# Side-chain replacements in a nanobody against a Deinococcus tetratricopeptide repeat protein

The target is a tetratricopeptide repeat protein from Deinococcus.

Target sequence: MKPSLSAAADALHTAEQAWAAGKPQRARPQLEQALDLLTRLRPSQDRDALLARTHLGLHQLSEQAGQQGRSERHLRWGVSYARTAGDGAVRTYAQEMWNRWQSHSRQ

Starting nanobody: EVQLVESGGGLVQTGDSLRLSCAASGSTSGISDWAWFRQAPGKQRELVARVDSASNAYYADFAKVRFTISRDTAKQTVYLQMSSLRPEDTAVYYCAVLKGASDYWGQGTQVTVSS

A model of the two together, with the target as the first chain:
Amino acid sequence: MKPSLSAAADALHTAEQAWAAGKPQRARPQLEQALDLLTRLRPSQDRDALLARTHLGLHQLSEQAGQQGRSERHLRWGVSYARTAGDGAVRTYAQEMWNRWQSHSRQ
Amino acid sequence: EVQLVESGGGLVQTGDSLRLSCAASGSTSGISDWAWFRQAPGKQRELVARVDSASNAYYADFAKVRFTISRDTAKQTVYLQMSSLRPEDTAVYYCAVLKGASDYWGQGTQVTVSS
Repeated sequence: MKPSLSAAADALHTAEQAWAAGKPQRARPQLEQALDLLTRLRPSQDRDALLARTHLGLHQLSEQAGQQGRSERHLRWGVSYARTAGDGAVRTYAQEMWNRWQSHSRQ
Repeated sequence: EVQLVESGGGLVQTGDSLRLSCAASGSTSGISDWAWFRQAPGKQRELVARVDSASNAYYADFAKVRFTISRDTAKQTVYLQMSSLRPEDTAVYYCAVLKGASDYWGQGTQVTVSS
């Protein structure tokens, strides 16, 4: 598939629909496809917004699957891209994910 | 698979400069983003700087004035030039890269800034 912002956004949207339907096994390949497409694009604020959302989705999937190392790494990349996305909503969402991750660290 | 090796850390005094290096080896084609993160004792790992494939750099607020990220594409190496170092810059500095759906991290290099 030729990489484009619209192709990556479509994959991300499909993943978000699968997640909302309670089907994380269907969401993961779409998030991974979105990530691969996005990393092949010219940098832009729009790309970074989608990268942030994609990484945060992979963080949630990895956390649900008990994959602590992957979960933490995706969160770190997601927060980083959220800061360069130029989108306050994406930044707020990244902060919420970070705060929730921290609260799950109870004994 | 990508291997990353950081170097250039050490003990320095307040006001000193230091250049960190990160050499990438293995399957390095397709790396899209290069980053430095740091982790101070008792704190969470945080972004210092990131550079993309178009050579656009982004810096954390604390790093904007004093630190510079750069790449040498011929050597597959990313650098962090740090100047006017302060005790609060004391941390382990990690190199990281993003390649497709995968990320790779180095083992870190210690930077200690004494007063």

All structures and binding outcomes here are computed predictions, not measurements.

## Candidate 1: methionine in place of Asn56

Introduced into the starting design, our first parent, methionine in place of Asn56 in CDR2 (numbering runs sequentially along each chain) produces a predicted loss in binding. The asparagine only grazes the target's Pro43, and methionine finds no lasting partner. The binder's Gln44 picks up a contact with target Gln102, but the contacts don't really explain the loss. Asn56 stays.

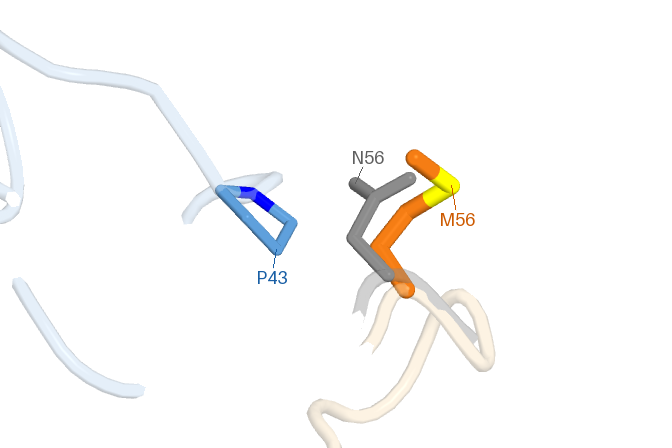
Methionine in place of Asn56 near target Pro43, with the old side chain in gray, the new one in orange and the target in blue. These views use one predicted model apiece and draw its polar contacts as dashes; the description keeps to bonds found in a majority of the models.

## Candidate 2: isoleucine in place of Arg50

For predicted binding, isoleucine in place of Arg50 in CDR2 is very harmful. The arginine lies against the target's Tyr81 and hydrogen bonds to its Thr84 and Ser80, including the Ser80 backbone. With isoleucine, the nanobody cannot be placed reliably on the target.

A short hydrocarbon side chain cannot make those bonds, which apparently outweigh any repulsion between the arginine and nearby target Arg47. The parent is kept.

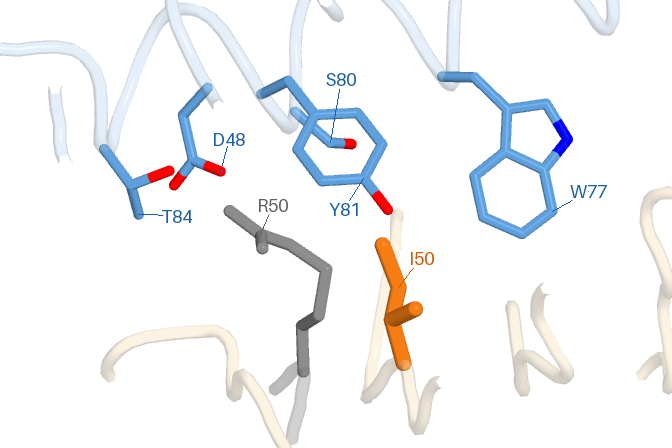
Isoleucine in place of Arg50, with target Asp48, Trp77, Ser80, Tyr81 and Thr84.

## Candidate 3: valine in place of Thr28, leucine in place of Ile31, aspartate in place of Ala54

If the binder takes on valine in place of Thr28 and leucine in place of Ile31 in CDR1, plus aspartate in place of Ala54 in CDR2, its engagement is predicted to be enhanced. Position 28 has no stable contact before or after. Ile31 has none either, whereas Leu31 rests against the target's Arg40 and Arg42. Asp54 keeps alanine's contact with target Pro43 and adds a salt bridge to Arg42. The binder's Ser32 stops packing against target Thr39.

Leu31 and Asp54 both look suited to this patch, since arginine offers a hydrocarbon stem as well as a positive tip, but this candidate alone can't divide the credit. All three replacements enter the new parent.

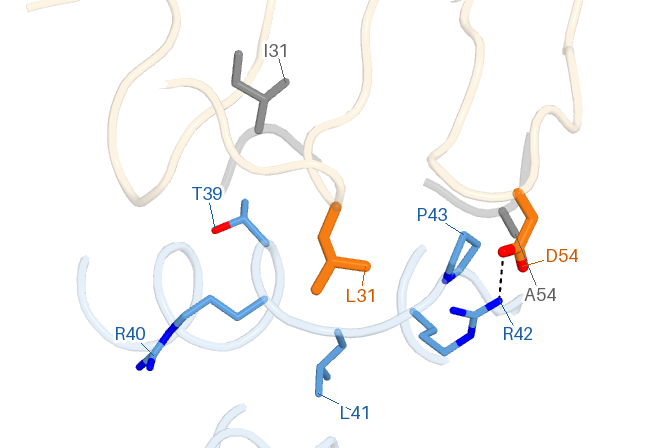
Leucine in place of Ile31 and aspartate in place of Ala54 beside target Thr39 through Pro43, with the old binder laid onto the new pose.

## Candidate 4: tryptophan in place of Val97

Put into the parent, tryptophan in place of Val97 in CDR3 lowers predicted binding. Valine just brushes the target's Trp77, and the much larger ring makes no persistent contact at all. This position may matter more for supporting the base of CDR3 than for reaching the target. Val97 stays.

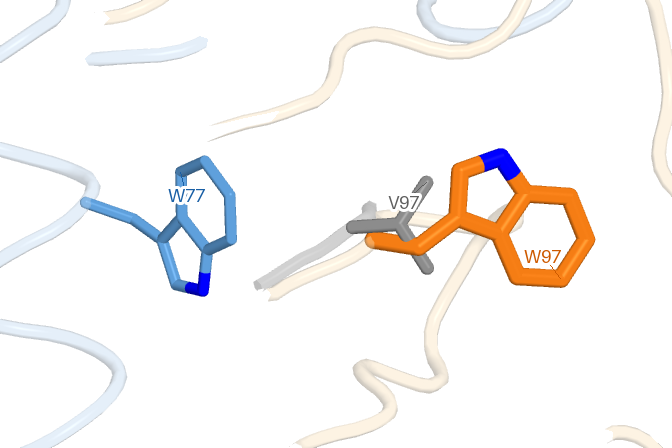
Tryptophan in place of Val97, with target Trp77.

## Candidate 5: arginine in place of Leu98

For modelled binding, arginine in place of Leu98 in CDR3 is essentially inconsequential. Leucine sits against the target's Thr39, Trp77 and Tyr81, and arginine keeps the aromatic partners while trading Thr39 for His55. Elsewhere, binder Leu31 loses target Arg40, and binder Arg50 is no longer close to the like charge of target Arg47.

Arginine's long stem plausibly stands in for leucine against the rings, with the other changes roughly cancelling. The parent keeps Leu98.

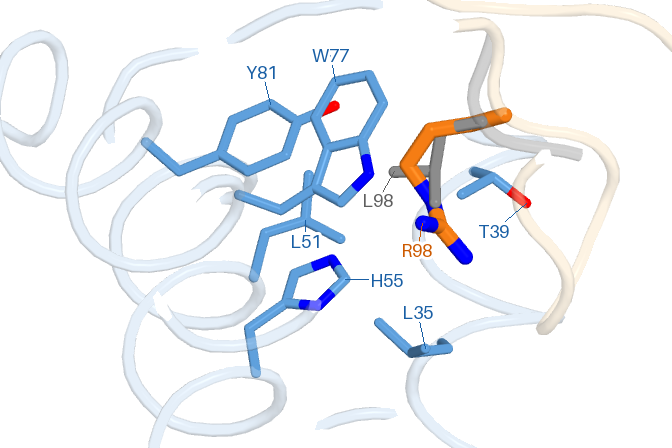
Arginine in place of Leu98, with target residues including Thr39, His55, Trp77 and Tyr81.

## Candidate 6: isoleucine in place of Leu31

If the binder goes back to isoleucine in place of Leu31, its engagement is expected to be impaired. This CDR1 position loses its hold on the target's Arg40 and Arg42, while binder Ser32 again packs against target Thr39.

The reversion isolates one part of candidate 3 and shows that leucine contributes. The side chains are isomers, so shape is the likely reason: isoleucine branches next to the backbone and may position the loop differently. Leu31 stays.

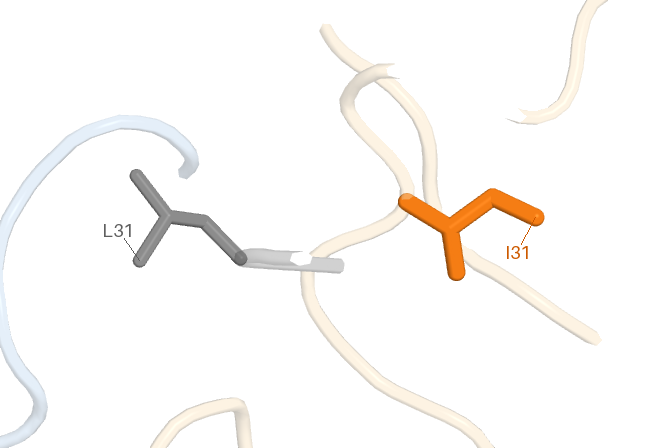
Isoleucine in place of Leu31, with the old binder laid onto the new pose and no target residue near enough to draw.

## Candidate 7: glycine in place of Leu31, tyrosine in place of Arg50, glutamate in place of Asp54

Introduced together, glycine in place of Leu31, tyrosine in place of Arg50 and glutamate in place of Asp54 produce a large loss in predicted binding. No trustworthy complex emerges, so there are no new contacts to read.

Glycine removes the side chain that meets target Arg40 and Arg42, tyrosine is unlikely to reproduce arginine's bonds to target Ser80 and Thr84, and glutamate lengthens the acid paired with Arg42. Given candidate 2, losing the binder's Arg50 could be enough, but the effects aren't separated. The parent is unchanged.

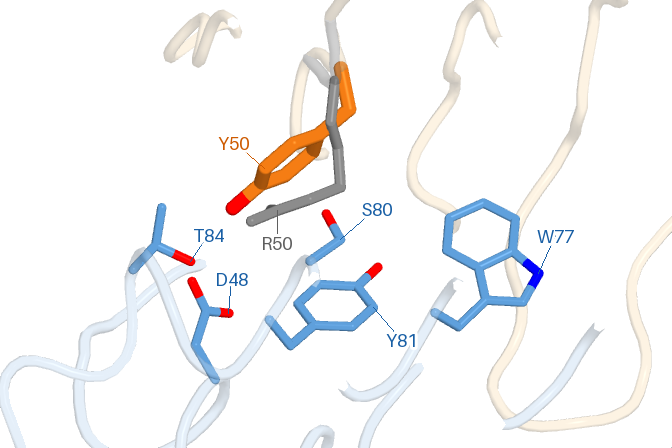
Tyrosine in place of Arg50, laid onto the parent's pose, with target Asp48, Trp77, Ser80, Tyr81 and Thr84.

## Candidate 8: lysine in place of Arg50, glutamate in place of Asp52 and Tyr58

For computed binding, lysine in place of Arg50 with glutamate in place of both Asp52 and Tyr58 is severely harmful. In the parent's CDR2, Arg50 bonds to target Ser80 and Thr84, Asp52 touches target Pro43, and Tyr58 lies over target Arg83 and Thr84. The candidate has no dependable binding geometry.

Lysine keeps the positive charge but lacks arginine's flat array of hydrogen bond donors, and glutamate at 58 gives up an aromatic surface. Any of the three replacements may contribute, and none is carried forward.

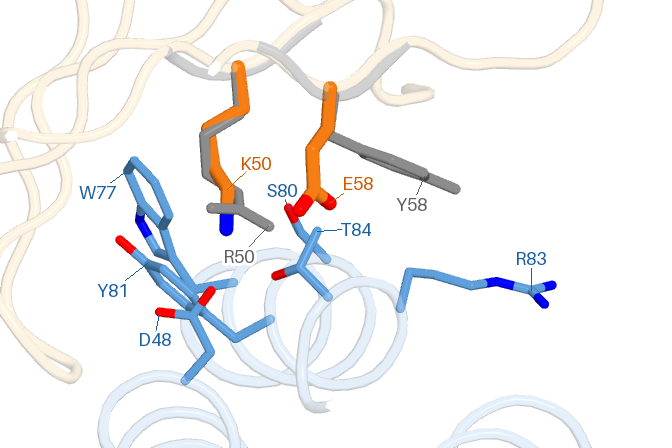
Lysine in place of Arg50 and glutamate in place of Tyr58, laid onto the parent's pose, with target residues including Ser80, Tyr81, Arg83 and Thr84.

## Candidate 9: phenylalanine in place of Asp33

If the binder takes on phenylalanine in place of Asp33 in CDR1, its engagement is predicted to be greatly impaired. The aspartate forms a salt bridge with the target's Arg47, and both touches and hydrogen bonds to its Tyr81. With phenylalanine, the placement of the binder becomes uncertain.

Removing the acid should ease any repulsion from nearby target Asp48, but a bulky ring with no charge to offer Arg47 seems to cost far more. Asp33 stays.

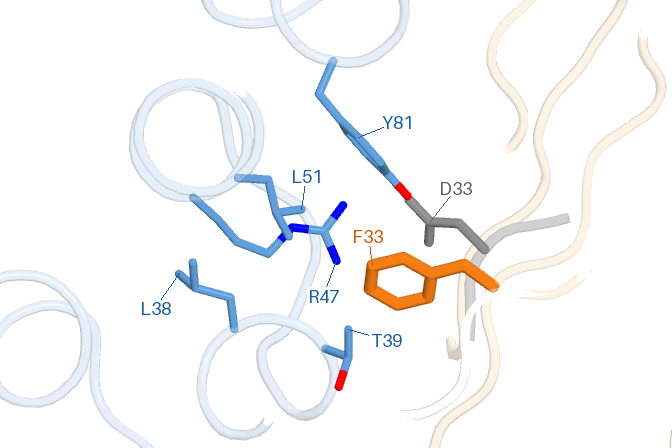
Phenylalanine in place of Asp33, with target Leu38, Thr39, Arg47, Leu51 and Tyr81.

## Candidate 10: leucine in place of Gly100

Added to the parent, leucine in place of Gly100 in CDR3 produces a predicted loss in binding. The glycine backbone hydrogen bonds to the target's Thr39. Leucine loses that bond and only skims target Leu35, Asp36 and Thr39, so it appears to give up a polar contact without gaining real packing. The parent keeps Gly100.

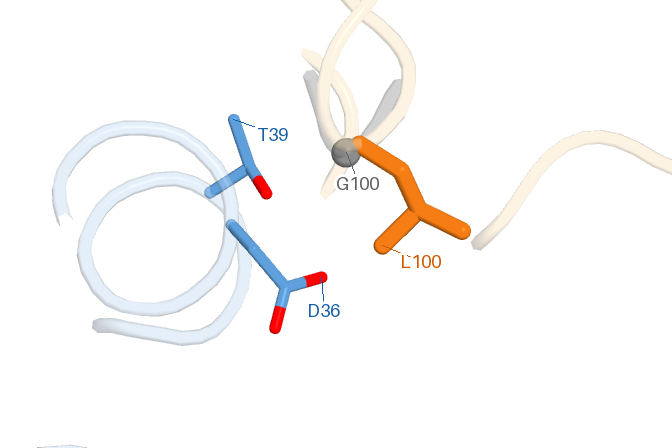
Leucine in place of Gly100, with target Asp36 and Thr39.

## Candidate 11: aspartate in place of Leu98

For predicted binding, aspartate in place of Leu98 is beneficial. It preserves this CDR3 position's packing against the target's Thr39, Trp77 and Tyr81, and adds hydrogen bonds to His55 and Tyr81. Binder Leu31 also reaches target Leu41, and binder Arg50 reaches Trp77. In exchange, the binder loses the hydrogen bonds from Asp33 to target Tyr81 and from Asp103 to target Trp77, along with Arg45's packing against target Arg76.

A site lined with rings can look purely greasy, but histidine and tyrosine carry polar groups, and a short carboxylate seems well placed to use them. This candidate becomes the parent.

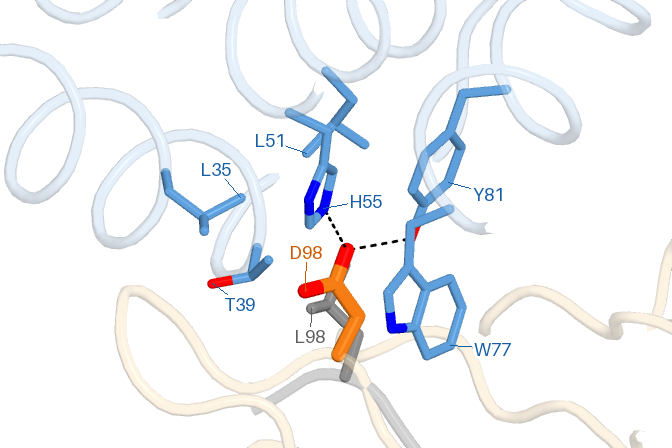
Aspartate in place of Leu98, with target residues including Thr39, His55, Trp77 and Tyr81.

## Candidate 12: alanine in place of Val97

With alanine in place of Val97, the binder's engagement is expected to be impaired. Either side chain makes only glancing contact with target Trp77, and the differences lie elsewhere. Binder Leu31 comes away from target Arg40, Leu41 and Arg42, although binder Ser32 gains contacts with target Thr39 and Arg47, and binder Arg45 returns to target Arg76.

Both a larger and a smaller residue fare worse at 97, which suggests that valine helps seat the surrounding loops. It stays.

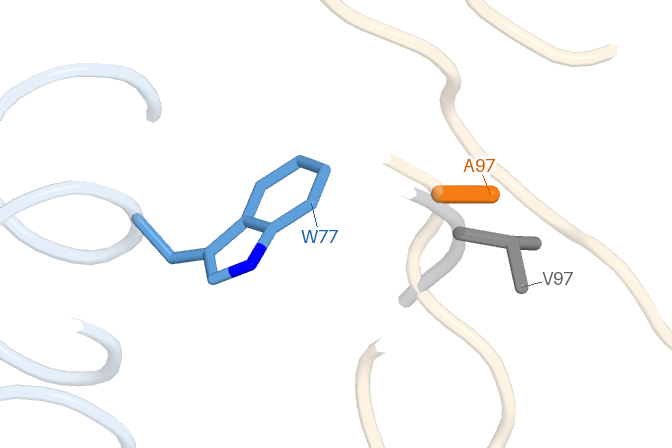
Alanine in place of Val97, with target Trp77.

## Candidate 13: isoleucine in place of Gly100

Introduced into the parent, isoleucine in place of Gly100 produces a predicted gain in binding. The backbone bond to target Thr39 gives way to side-chain packing against the target's Glu32 and Leu35.

Other contacts shift too. Binder Ser29 hydrogen bonds to the Thr39 backbone, framework Arg45 forms a salt bridge with target Glu72, and the backbone of binder Ser102 bonds to target Arg73. Binder Ala101 leaves Glu32, and binder Asp103 loses its packing and salt bridge with Arg73.

Leucine only skims this helix, so isoleucine's shape may fit it better. However, the leucine candidate lacks Asp98, so the background could matter as well. Ile100 is carried into the new parent.

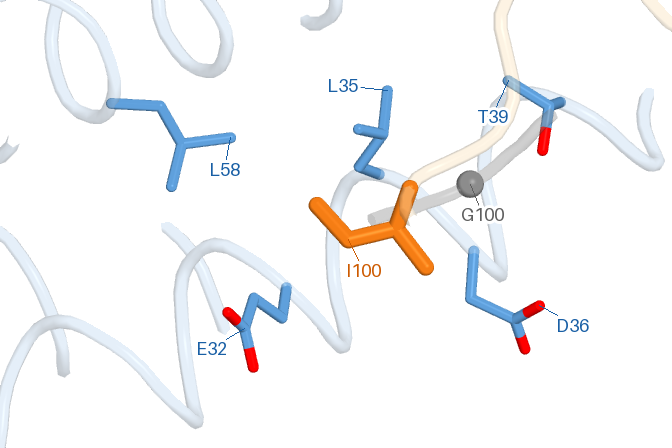
Isoleucine in place of Gly100, with target Glu32, Leu35, Asp36, Thr39 and Leu58.

## Candidate 14: serine in place of Asp54

For modelled binding, serine in place of Asp54 in CDR2 makes little difference. The salt bridge to target Arg42 disappears, contact with target Pro43 becomes marginal, and binder Tyr104 loses a backbone hydrogen bond to target Arg73.

The bridge seems to be worth little, perhaps because water competes for both charges. That fits Leu31 mattering more than Asp54 in candidate 3. The parent keeps Asp54.

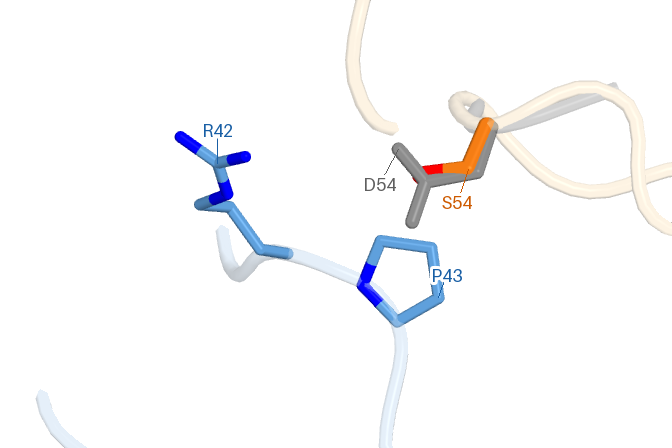
Serine in place of Asp54, with target Arg42 and Pro43.

## Candidate 15: isoleucine in place of Leu31, glutamine in place of Asp98, glycine in place of Ile100

If the binder takes on isoleucine in place of Leu31, glutamine in place of Asp98 and glycine in place of Ile100, its engagement is predicted to be badly impaired. Position 31 loses target Arg40, Leu41 and Arg42, and position 100 falls back to faint contact with target Leu35, Asp36 and Thr39. The binder's Ser29, Gln44 and Arg45 also lose polar links to target Thr39, Gln102 and Glu72, respectively, though some earlier contacts return.

Gln98 keeps the same partners as aspartate. That points toward the two reversions, each disfavored in a single comparison, but a cost from the lost charge can't be excluded. The parent stands.

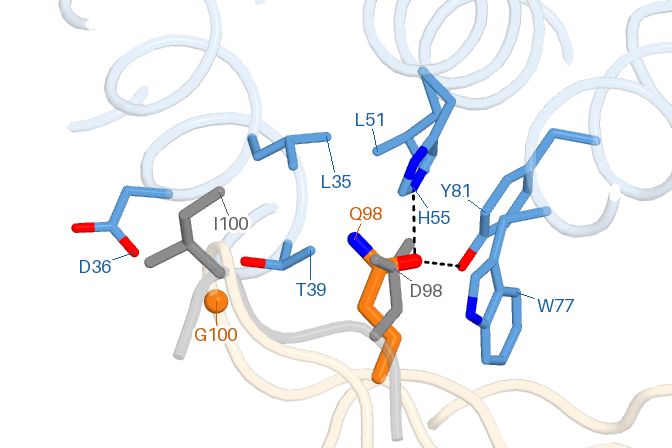
Glutamine in place of Asp98 and glycine in place of Ile100, with target residues including Leu35, Thr39, His55, Trp77 and Tyr81.

## Candidate 16: asparagine in place of Asp33

Placed in the parent, asparagine in place of Asp33 produces a large drop in predicted binding. The amide lies against target Trp77 and Tyr81 and hydrogen bonds to Tyr81, but the salt bridge with target Arg47 is gone. Nearby in CDR1, Ser29 loses its bond to target Thr39 and Leu31 loses target Arg42.

Asparagine is nearly the same size as aspartate, so together with the phenylalanine result this suggests that the negative charge is what counts. Asp33 stays.

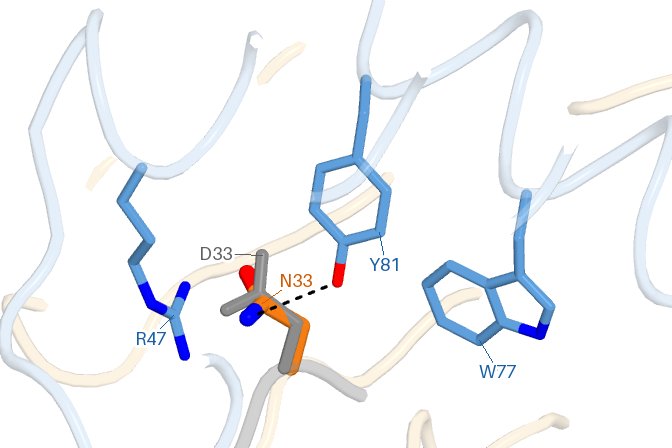
Asparagine in place of Asp33, with target Arg47, Trp77 and Tyr81.

## The resulting design and what the target favors

The best design overall is candidate 13, which carries Val28, Leu31, Asp54, Asp98 and Ile100. It is predicted to bind far better than the starting nanobody, and its interface is modelled with confidence.

Final sequence: EVQLVESGGGLVQTGDSLRLSCAASGSVSGLSDWAWFRQAPGKQRELVARVDSDSNAYYADFAKVRFTISRDTAKQTVYLQMSSLRPEDTAVYYCAVDKIASDYWGQGTQVTVSS

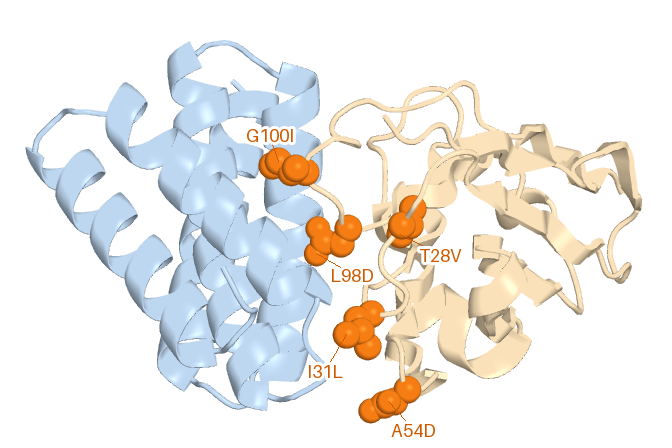
The whole final complex, with the target in pale blue, the binder in pale orange and the side chains that differ from the start as orange spheres.

The predictions most strongly favor keeping two of the binder's original residues: Asp33, whose charge pairs with target Arg47, and Arg50, which hydrogen bonds to target Ser80 and Thr84. Every candidate that replaces either does much worse.

Around that core, they favor leucine at binder position 31 against target Arg40 through Arg42, a short hydrogen-bonding aspartate at 98 beside target His55 and Tyr81, and isoleucine at 100 against target Glu32 and Leu35. Binder position 54 accepts serine about as well as aspartate, and Val28 is never tested alone.

The predictions argue against neutralizing the binder's Asp33, trading Val97 for something much larger or smaller, or putting methionine at 56. They also caution against treating leucine and isoleucine as interchangeable: at both 31 and 100, the favored isomer is the one that actually settles against the target.